# Reading an interface by changing it: a minibinder for a Rhodobacterales RNA-binding protein

Our starting design is a helical minibinder of 65 residues, set against an RNA-binding protein from Rhodobacterales, or possibly just one domain of it. Nothing here has been made or assayed, so every structure and every effect on binding is a prediction.

The target sequence is: MTDAKLPLIHKAPVEGLMVHVARTGLAIGDSAWLDRLGDGRIGVFARLRQPIFGLIPRQKAGLVGHLGPMAEEIVAPSLAHGDALRVRIIDLVPEHLSNGFPPEVYISVWGDPRHLQPILQAAGLADPSEGAQPGRFSTLKPAYGS

The starting binder is: MSKKRRLIGYFKGFFRLLLDDEGLDIAYYIIDNMSDEEYERLMNMSLADALKRFKKLFDEYLEEQ

Structure prediction before any mutation:
């Protein structure tokens, strides 16, 4: 049985950047991964370009930054269950293109959408007695005339 | 305006579970047109409370149409 990954987060900034983005070698489409930091926040890690020691270019796992609170709430159930997440760099604004504003890194996170159900239940947007099938915004459908 | 689109990045997974294509368009319109104050309020809530509040905004929009 193969569980398909679906988007849990379509786009989120990486906060508290620890890197000079233009020097990391990061590109749109690169893989990243998530792990807890010593302070409890969820860190975003990627393979980052190291300064060349001699003539051999090298990449090493490095901390890019961390998730903001809302992104953390979305992914925390998946991390707690040990689920595989697919994390990708989906947008970058390196320092030389930021027009004096801070650089930016954005990610997407793909995983098991069943972990979204408890959040919907807490929001009152899913019926827990129906086996966690989410309700639509069904009382006021947006499709056409109500 | 572009910062308010950050809500779409967080909410779209939920929107796909809750809304059809027309509902998604309405949700995006609401996000694009919300006040800065409402955006900041949502971003400072728990996720569940933010989704609950957004449902209320969605319902209010529909009542006004």
């Amino acid at each position: 049985m193969t569980d398909a990954k679906l988007p849990l987060i379509h786009k989120a900034p990486v906060e508290g950047l620890m890197v000079h983005v233009a020097r990391t070698g990061l590109a749109i489409g690169d893989s990243a991964w998530l792990d807890r930091l010593g302070d409890g926040r969820i860190g975003v890690f990627a393979r980052l370009r190291q300064p060349i020691f001699g003539l051999i270019p090298r990449q090493k796992a490095g901390l890019v930054g961390h998730l903001g609170p809302m992104a953390e709430e979305i992914v925390a159930p998946s991390l707690a269950h040990g689920d595989a997440l697919r994390v990708r760099i989906i947008d970058l604004v390196p320092e030389h293109l930021s027009n004096g504003f801070p650089p930016e890194v954005y990610i997407s996170v793909w995983g098991d959408p069943r972990h979204l159900q408890p959040i919907l239940q807490a929001a009152g947007l899913a019926d827990p007695s129906e086996g966690a099938q989410p309700g639509r915004f069904s009382t006021l459908k947006p499709a056409y005339g109500s | 305006m572009s910062k308010k689109r950050r809500l779409i990045g967080y909410f779209k997974g939920f929107f796909r579970l809750l809304l059809d294509d027309e509902g998604l368009d309405i949700a995006y319109y609401i996000i694009d047109n919300m006040s800065d104050e409402e955006y900041e309020r949502l971003m400072n809530m728990s996720l569940a409370d933010a989704l609950k509040r957004f449902k209320k905004l969605f319902d209010e929009y529909l009542e006004e149409q």

The binder meets the target mainly with its first and fourth helices. From helix 1, Tyr10 rests against the target's Ala12, Met70, Ala71 and Ile74, while Phe14, Leu17 and Leu18 cover a nonpolar surface that includes the target's Leu116 and Leu120. The backbone of binder Gly9 forms a hydrogen bond with that of target His10. Helix 4 runs from Leu47, beside the target's Met70 and Glu73, to Leu62, beside its Pro142.

Each mutant carries one or two swaps in the binder and is compared with the working design, the best one so far.

## Phe14Asn

What happens when Phe14Asn puts a small amide in helix 1? The result is a large predicted loss.

The phenylalanine lies among the target's Ile74, Leu116, Ile119 and Leu120. With asparagine, the binder has no reliable placement, so there are no new contacts to read. A short polar group is probably a poor substitute for a ring among these oily side chains.

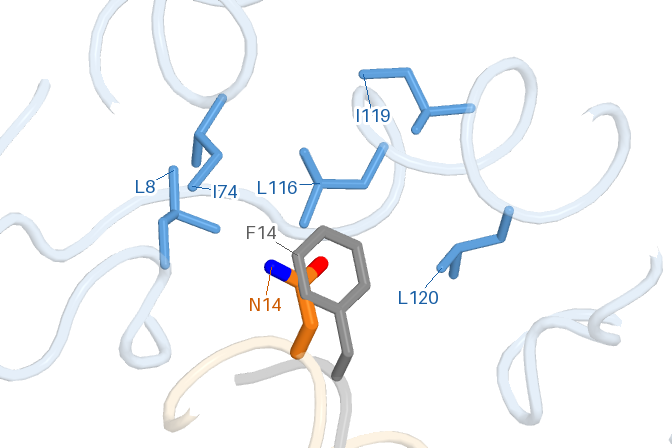
Phe14Asn near target Leu8, Ile74, Leu116, Ile119 and Leu120, with the old side chain gray, the new one orange and target residues blue, as in all the close-ups. Throughout, dashed lines are the polar contacts of just the one model drawn; some don't hold up in repeat predictions, and the text doesn't count them.

## Phe14Glu and Leu62Met

How does the binder fare with Phe14Glu in helix 1 and Leu62Met near the end of helix 4? It comes out far behind in the prediction.

Glu14 still reaches the target's Leu116 and Leu120 but leaves Ile74 and Ile119, and Met62 gives up the contact with target Pro142. New contacts, from binder Leu7 to target Met70 and binder Lys12 to target Pro7, do not compensate. A charge among leucines is a likely cost, though the two swaps cannot be separated.

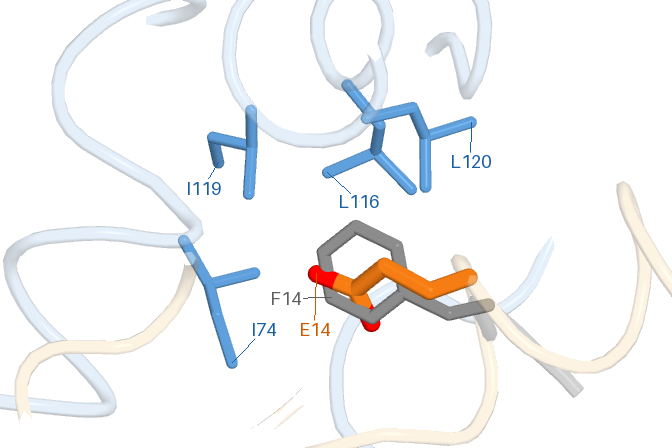
Phe14Glu with target Ile74, Leu116, Ile119 and Leu120.

## Leu51Tyr

What does Leu51Tyr do in helix 4? Predicted affinity decreases sharply.

Leu51 only grazes the target's Ile119, Ala123 and Leu125, which might suggest space to fill. Yet the tyrosine mutant finds no dependable position on the target. The gap may be too tight for a rigid ring, or too nonpolar for its hydroxyl.

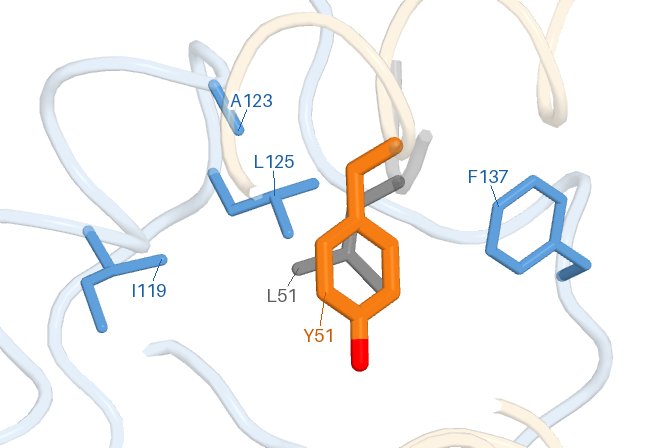
Leu51Tyr with target Ile119, Ala123, Leu125 and Phe137.

## Tyr10Arg

Can Tyr10Arg trade one large side chain for another in helix 1? This mutant falls far behind in the prediction.

Tyrosine offers a flat face to the target's Ala12, Met70, Ala71 and Ile74. With arginine, the binder's placement becomes uncertain. Those neighbors are all nonpolar, so the likely trouble is a flexible, charged chain standing in for a ring.

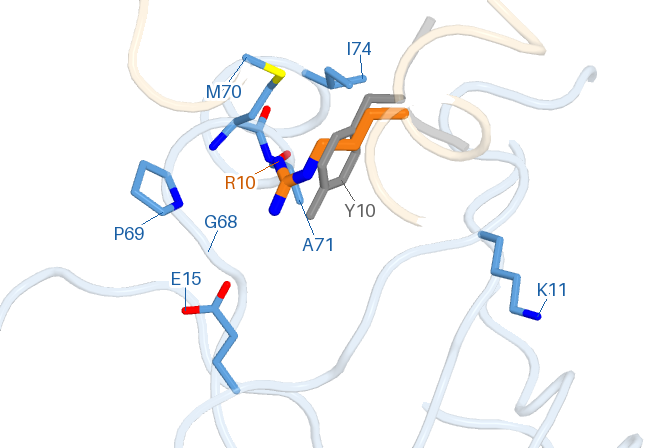
Tyr10Arg, laid onto the earlier design's pose, with target Lys11, Glu15, Gly68, Pro69, Met70, Ala71 and Ile74.

## Phe14Gln

What about Phe14Gln, a longer amide in helix 1? It brings a predicted loss, though a smaller one than asparagine does.

Glutamine keeps contact with the target's Leu120 but loses Ile74, Leu116 and Ile119. Its extra methylene may supply a little nonpolar surface, still well short of what the ring provides.

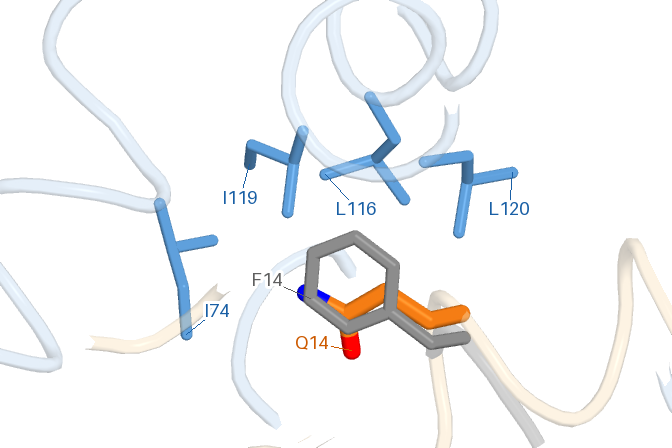
Phe14Gln with target Ile74, Leu116, Ile119 and Leu120.

## Phe14Ile and Ala48Trp

Where do Phe14Ile in helix 1 and Ala48Trp in helix 4 leave the binder? They leave it far behind in the prediction.

No trustworthy complex emerges. Isoleucine is nonpolar but may lack the shape to span the surface Phe14 covers. Ala48 sits against the target's Ala122 and Ala123, where tryptophan could be too bulky. Either swap, or both, could be responsible.

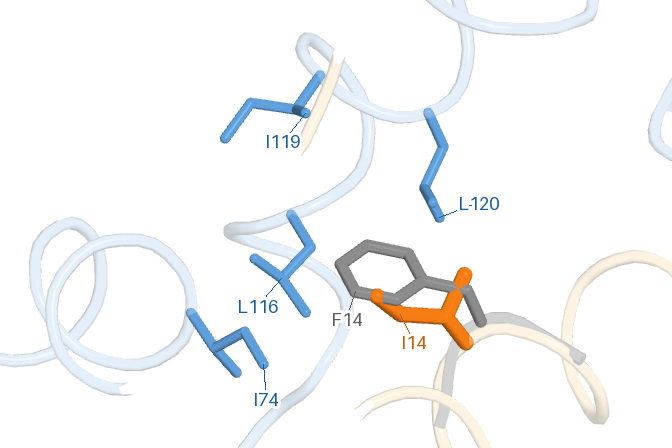
Phe14Ile with target Ile74, Leu116, Ile119 and Leu120.

## Lys52Phe

Does Lys52Phe, a ring for a charge in helix 4, make a difference? Predicted affinity stays about the same.

Lysine leans on the target's Ala123, and phenylalanine only brushes it. This looks like a rim position, where a larger nonpolar group finds little to cover. The working design keeps Lys52.

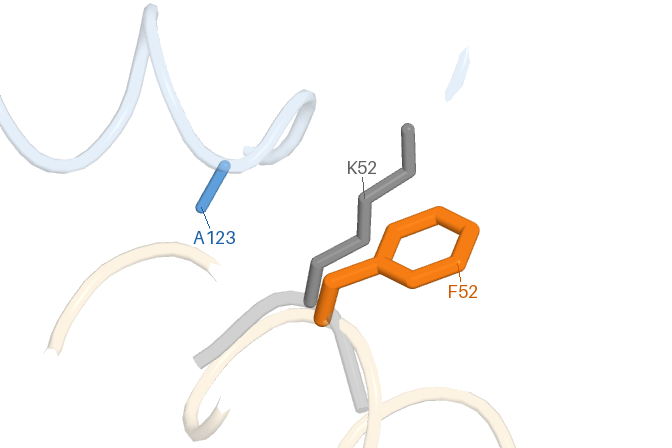
Lys52Phe with target Ala123.

## Leu17Lys

What follows from Leu17Lys in helix 1? Predicted affinity decreases.

Lysine touches the same target residues as leucine, Leu116 and Leu120, so the contacts alone do not explain the drop. Chemistry suggests a reason: lysine's hydrocarbon stem can lie along leucines, but it brings a charge that prefers water.

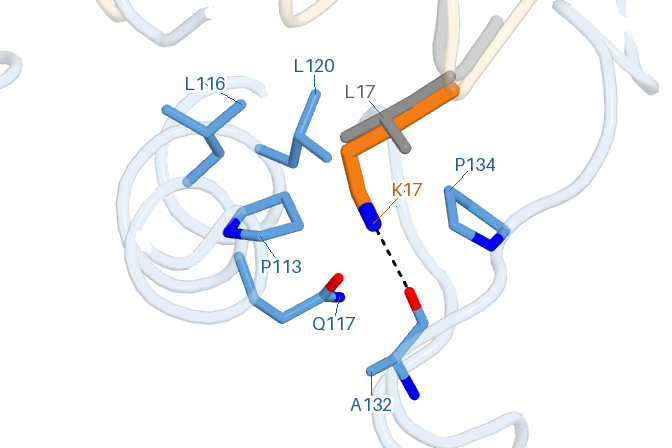
Leu17Lys with target Pro113, Leu116, Gln117, Leu120, Ala132 and Pro134.

## Leu42Val

How does Leu42Val, a shorter side chain in helix 3, compare? The prediction puts it roughly level with the working design.

Both residues make only glancing contact with the target's Met70, so there seems to be little at the interface to lose. Leu42 stays.

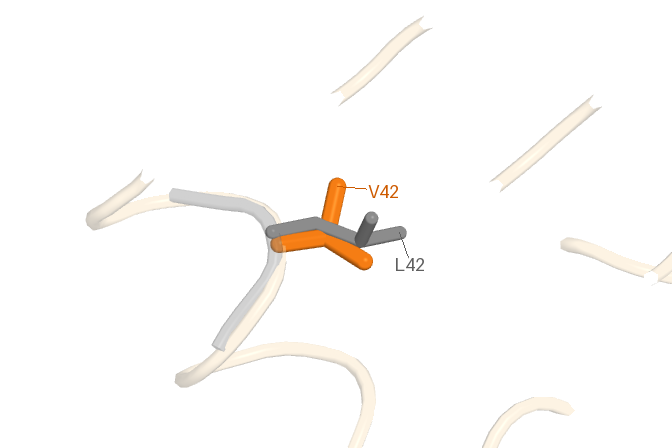
Leu42Val, with no target residue close enough to be drawn.

## Ala50Lys

What comes of lengthening a helix 4 side chain with Ala50Lys? A large predicted loss follows.

Lysine makes fuller contact with the target's Met70 than alanine does. Elsewhere, however, binder Arg6 loses target Pro13, binder Leu17 loses target Leu116, and binder Leu18 loses target Leu125. The long chain may nudge the binder out of its seat, so that one added contact disturbs distant ones.

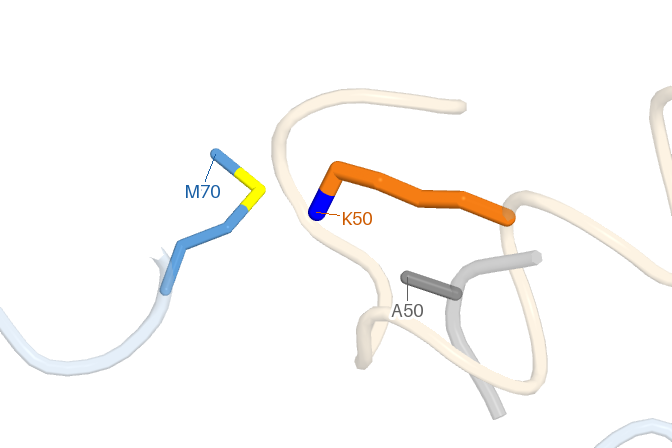
Ala50Lys with target Met70.

## Tyr10Trp and Phe14Leu

How do two conservative helix 1 swaps, Tyr10Trp and Phe14Leu, do together? The pair comes out behind in the prediction.

Trp10 retains the target's Ala12 and Met70 but loses Ala71 and Ile74. Leu14 retains Leu116, Ile119 and Leu120 but also loses Ile74. Binder Gly9 gains a backbone hydrogen bond to target Lys11 and binder Leu51 settles against target Ala123, while binder Arg6 leaves target Pro13. Uncovering Ile74 is a plausible cost, though neither swap can be singled out.

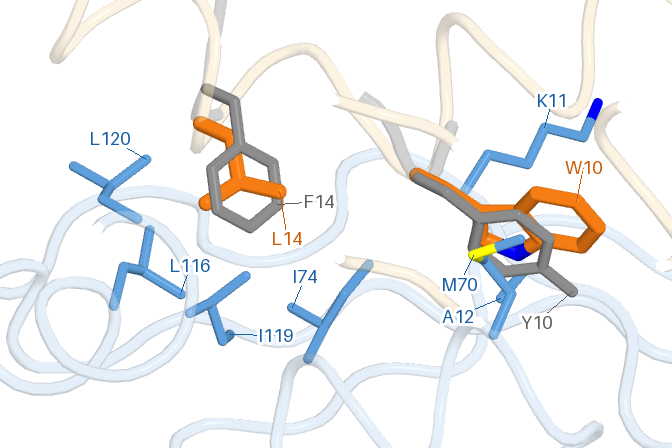
Tyr10Trp and Phe14Leu with target Lys11, Ala12, Met70, Ile74, Leu116, Ile119 and Leu120.

## Lys12Arg

What changes when Lys12Arg exchanges one positive charge for another in helix 1? Predicted affinity hardly moves.

Arginine keeps lysine's contact with the target's His10 and adds a hydrogen bond to it. Such a bond may be worth little if water can satisfy the same groups. The swap is not carried forward.

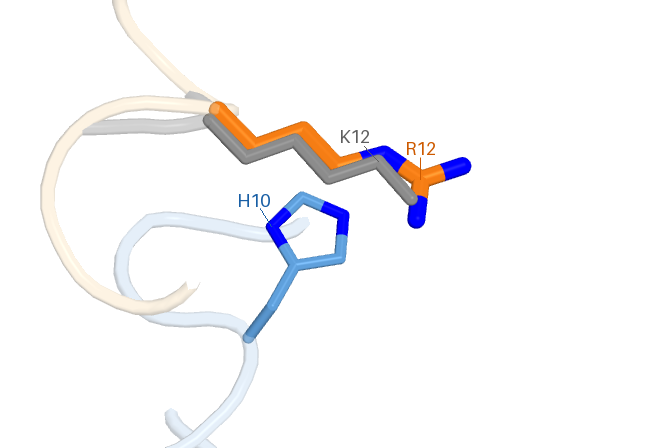
Lys12Arg with target His10.

## Leu18Ser and Leu47His

What is the effect of Leu18Ser in helix 1 combined with Leu47His in helix 4? Predicted affinity drops steeply.

Leu18 ordinarily meets the target's Leu120, Leu125 and Phe137, and Leu47 meets its Met70, Glu73, Ile74 and Ile119. With both made more polar, the binder has no convincing place on the target. Losing nonpolar cover at separate sites is a likely cause, but the share of each is unknown.

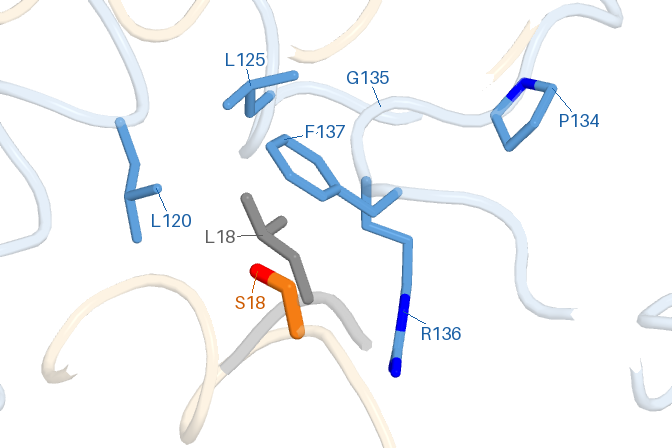
Leu18Ser with target Leu120, Leu125, Pro134, Gly135, Arg136 and Phe137.

## Gly9Leu and Leu42Phe

How does the binder respond to added bulk from Gly9Leu in helix 1 and Leu42Phe in helix 3? The predicted loss is large.

Leu9 touches the target's Lys11, but the backbone hydrogen bond to His10 disappears. Phe42 still only skims target Met70. The interface also shifts: the binder's Met1, Phe11 and Leu17 pick up target Tyr106, Met70 and Pro113, respectively, while its Arg6, Tyr10 and Phe14 lose Pro13, Ile74 and Ile119. Glycine may be what lets the backbones approach closely, although Phe42 could contribute to the loss too.

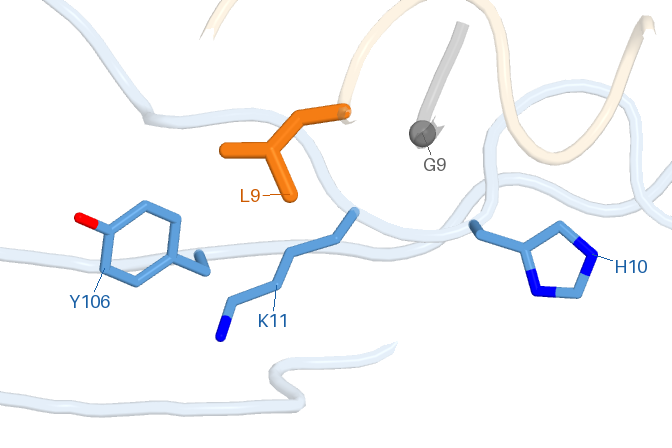
Gly9Leu with target His10, Lys11 and Tyr106.

## Leu47Val

What happens when Leu47Val shortens a side chain in helix 4? The mutant comes out ahead in the prediction and becomes the working design.

Like leucine, valine meets the target's Met70, Glu73, Ile74 and Ile119, and its backbone keeps the hydrogen bond to Glu73. Unchanged partners cannot explain the gain. Perhaps the more compact side chain fits the same nonpolar site with less crowding.

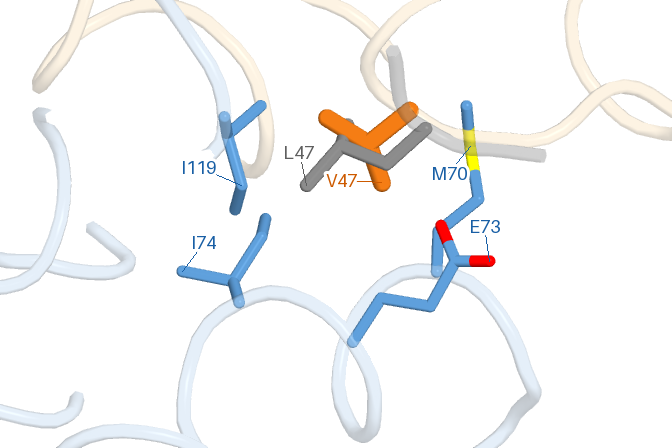
Leu47Val with target Met70, Glu73, Ile74 and Ile119.

## Phe15Val and Ser46Arg

With Val47 in place, what do Phe15Val in helix 1 and Ser46Arg in the loop before helix 4 bring? They bring a predicted loss, and neither is kept.

Ser46 is just within reach of the target's Glu73, whereas arginine lies against it and forms a salt bridge. Neither residue at position 15 has lasting contact with the target. The contacts therefore leave the loss unexplained. Phe15 may support the binder's own fold, or Ser46 may cap the start of helix 4, as serines often do.

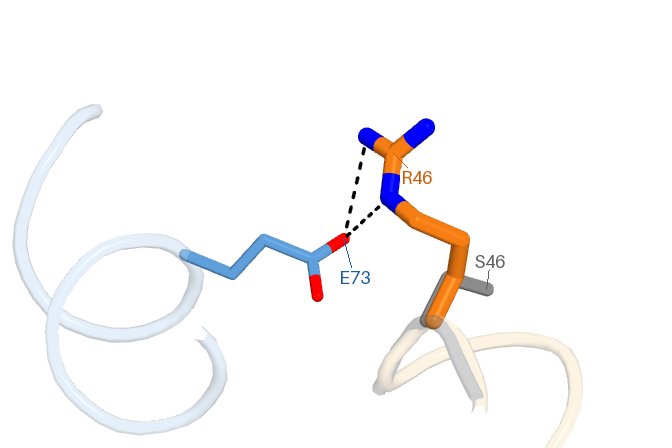
Ser46Arg with target Glu73.

## Arg6Ile and Gly13Pro

How do Arg6Ile and Gly13Pro, both in helix 1, compare with the working design? Predicted affinity increases, and both swaps join Val47.

Gly13 makes only faint contact with the target's Pro7, Leu8, His10 and Leu116. Proline instead nestles against the strand formed by target Pro7, Leu8 and Ile9. Ile6 only brushes target Lys11 and Pro13, loosening arginine's contact with Pro13, and binder Gly9 gains a backbone hydrogen bond to target Lys11. Proline often disrupts helices, but here its ring may fill space that glycine leaves empty. Because the swaps come together, neither can take the credit alone.

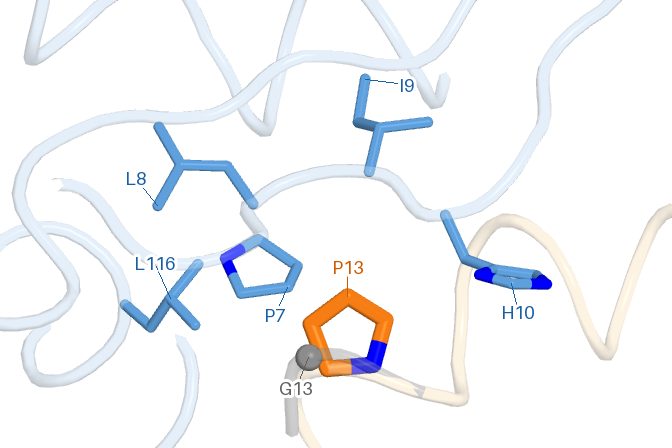
Gly13Pro with target Pro7, Leu8, Ile9, His10 and Leu116.

## The resulting design

The best design overall carries Arg6Ile, Gly13Pro and Leu47Val. It comes out far ahead of the start in the prediction, and its interface is modelled with confidence. In this complex, binder Met43 also meets target Met70, and binder Leu17 keeps target Leu116 but no longer rests against Leu120.

Its sequence is: MSKKRILIGYFKPFFRLLLDDEGLDIAYYIIDNMSDEEYERLMNMSVADALKRFKKLFDEYLEEQ

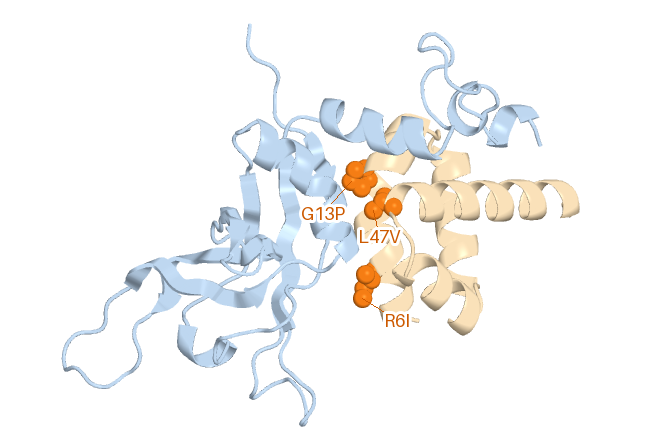
The whole final complex, with the target pale blue, the binder pale orange and the side chains that differ from the start as orange spheres.

## What this target wants

The predictions favor close nonpolar cover over the target's Met70, Ile74, Leu116, Ile119 and Leu120. In the binder, that means the rings of Tyr10 and Phe14, a leucine at 17 and a compact valine at 47. Leu18 extends the cover to target Leu125 and Phe137, though it is never changed alone.

Along the target's segment from Pro7 to Lys11, the favored arrangement has binder Gly9 making backbone hydrogen bonds and binder Pro13, accompanied by Ile6, against the strand. Both observations come from paired swaps, so they are less certain.

The predictions disfavor charged or polar replacements at binder positions 10, 14 and 17, as well as lysine at 50 and tyrosine at 51. Positions 12, 42 and 52 tolerate the single swaps tried without benefiting. An added hydrogen bond or salt bridge does not guarantee a predicted gain: this target seems to ask above all for nonpolar side chains of a well-matched size and shape.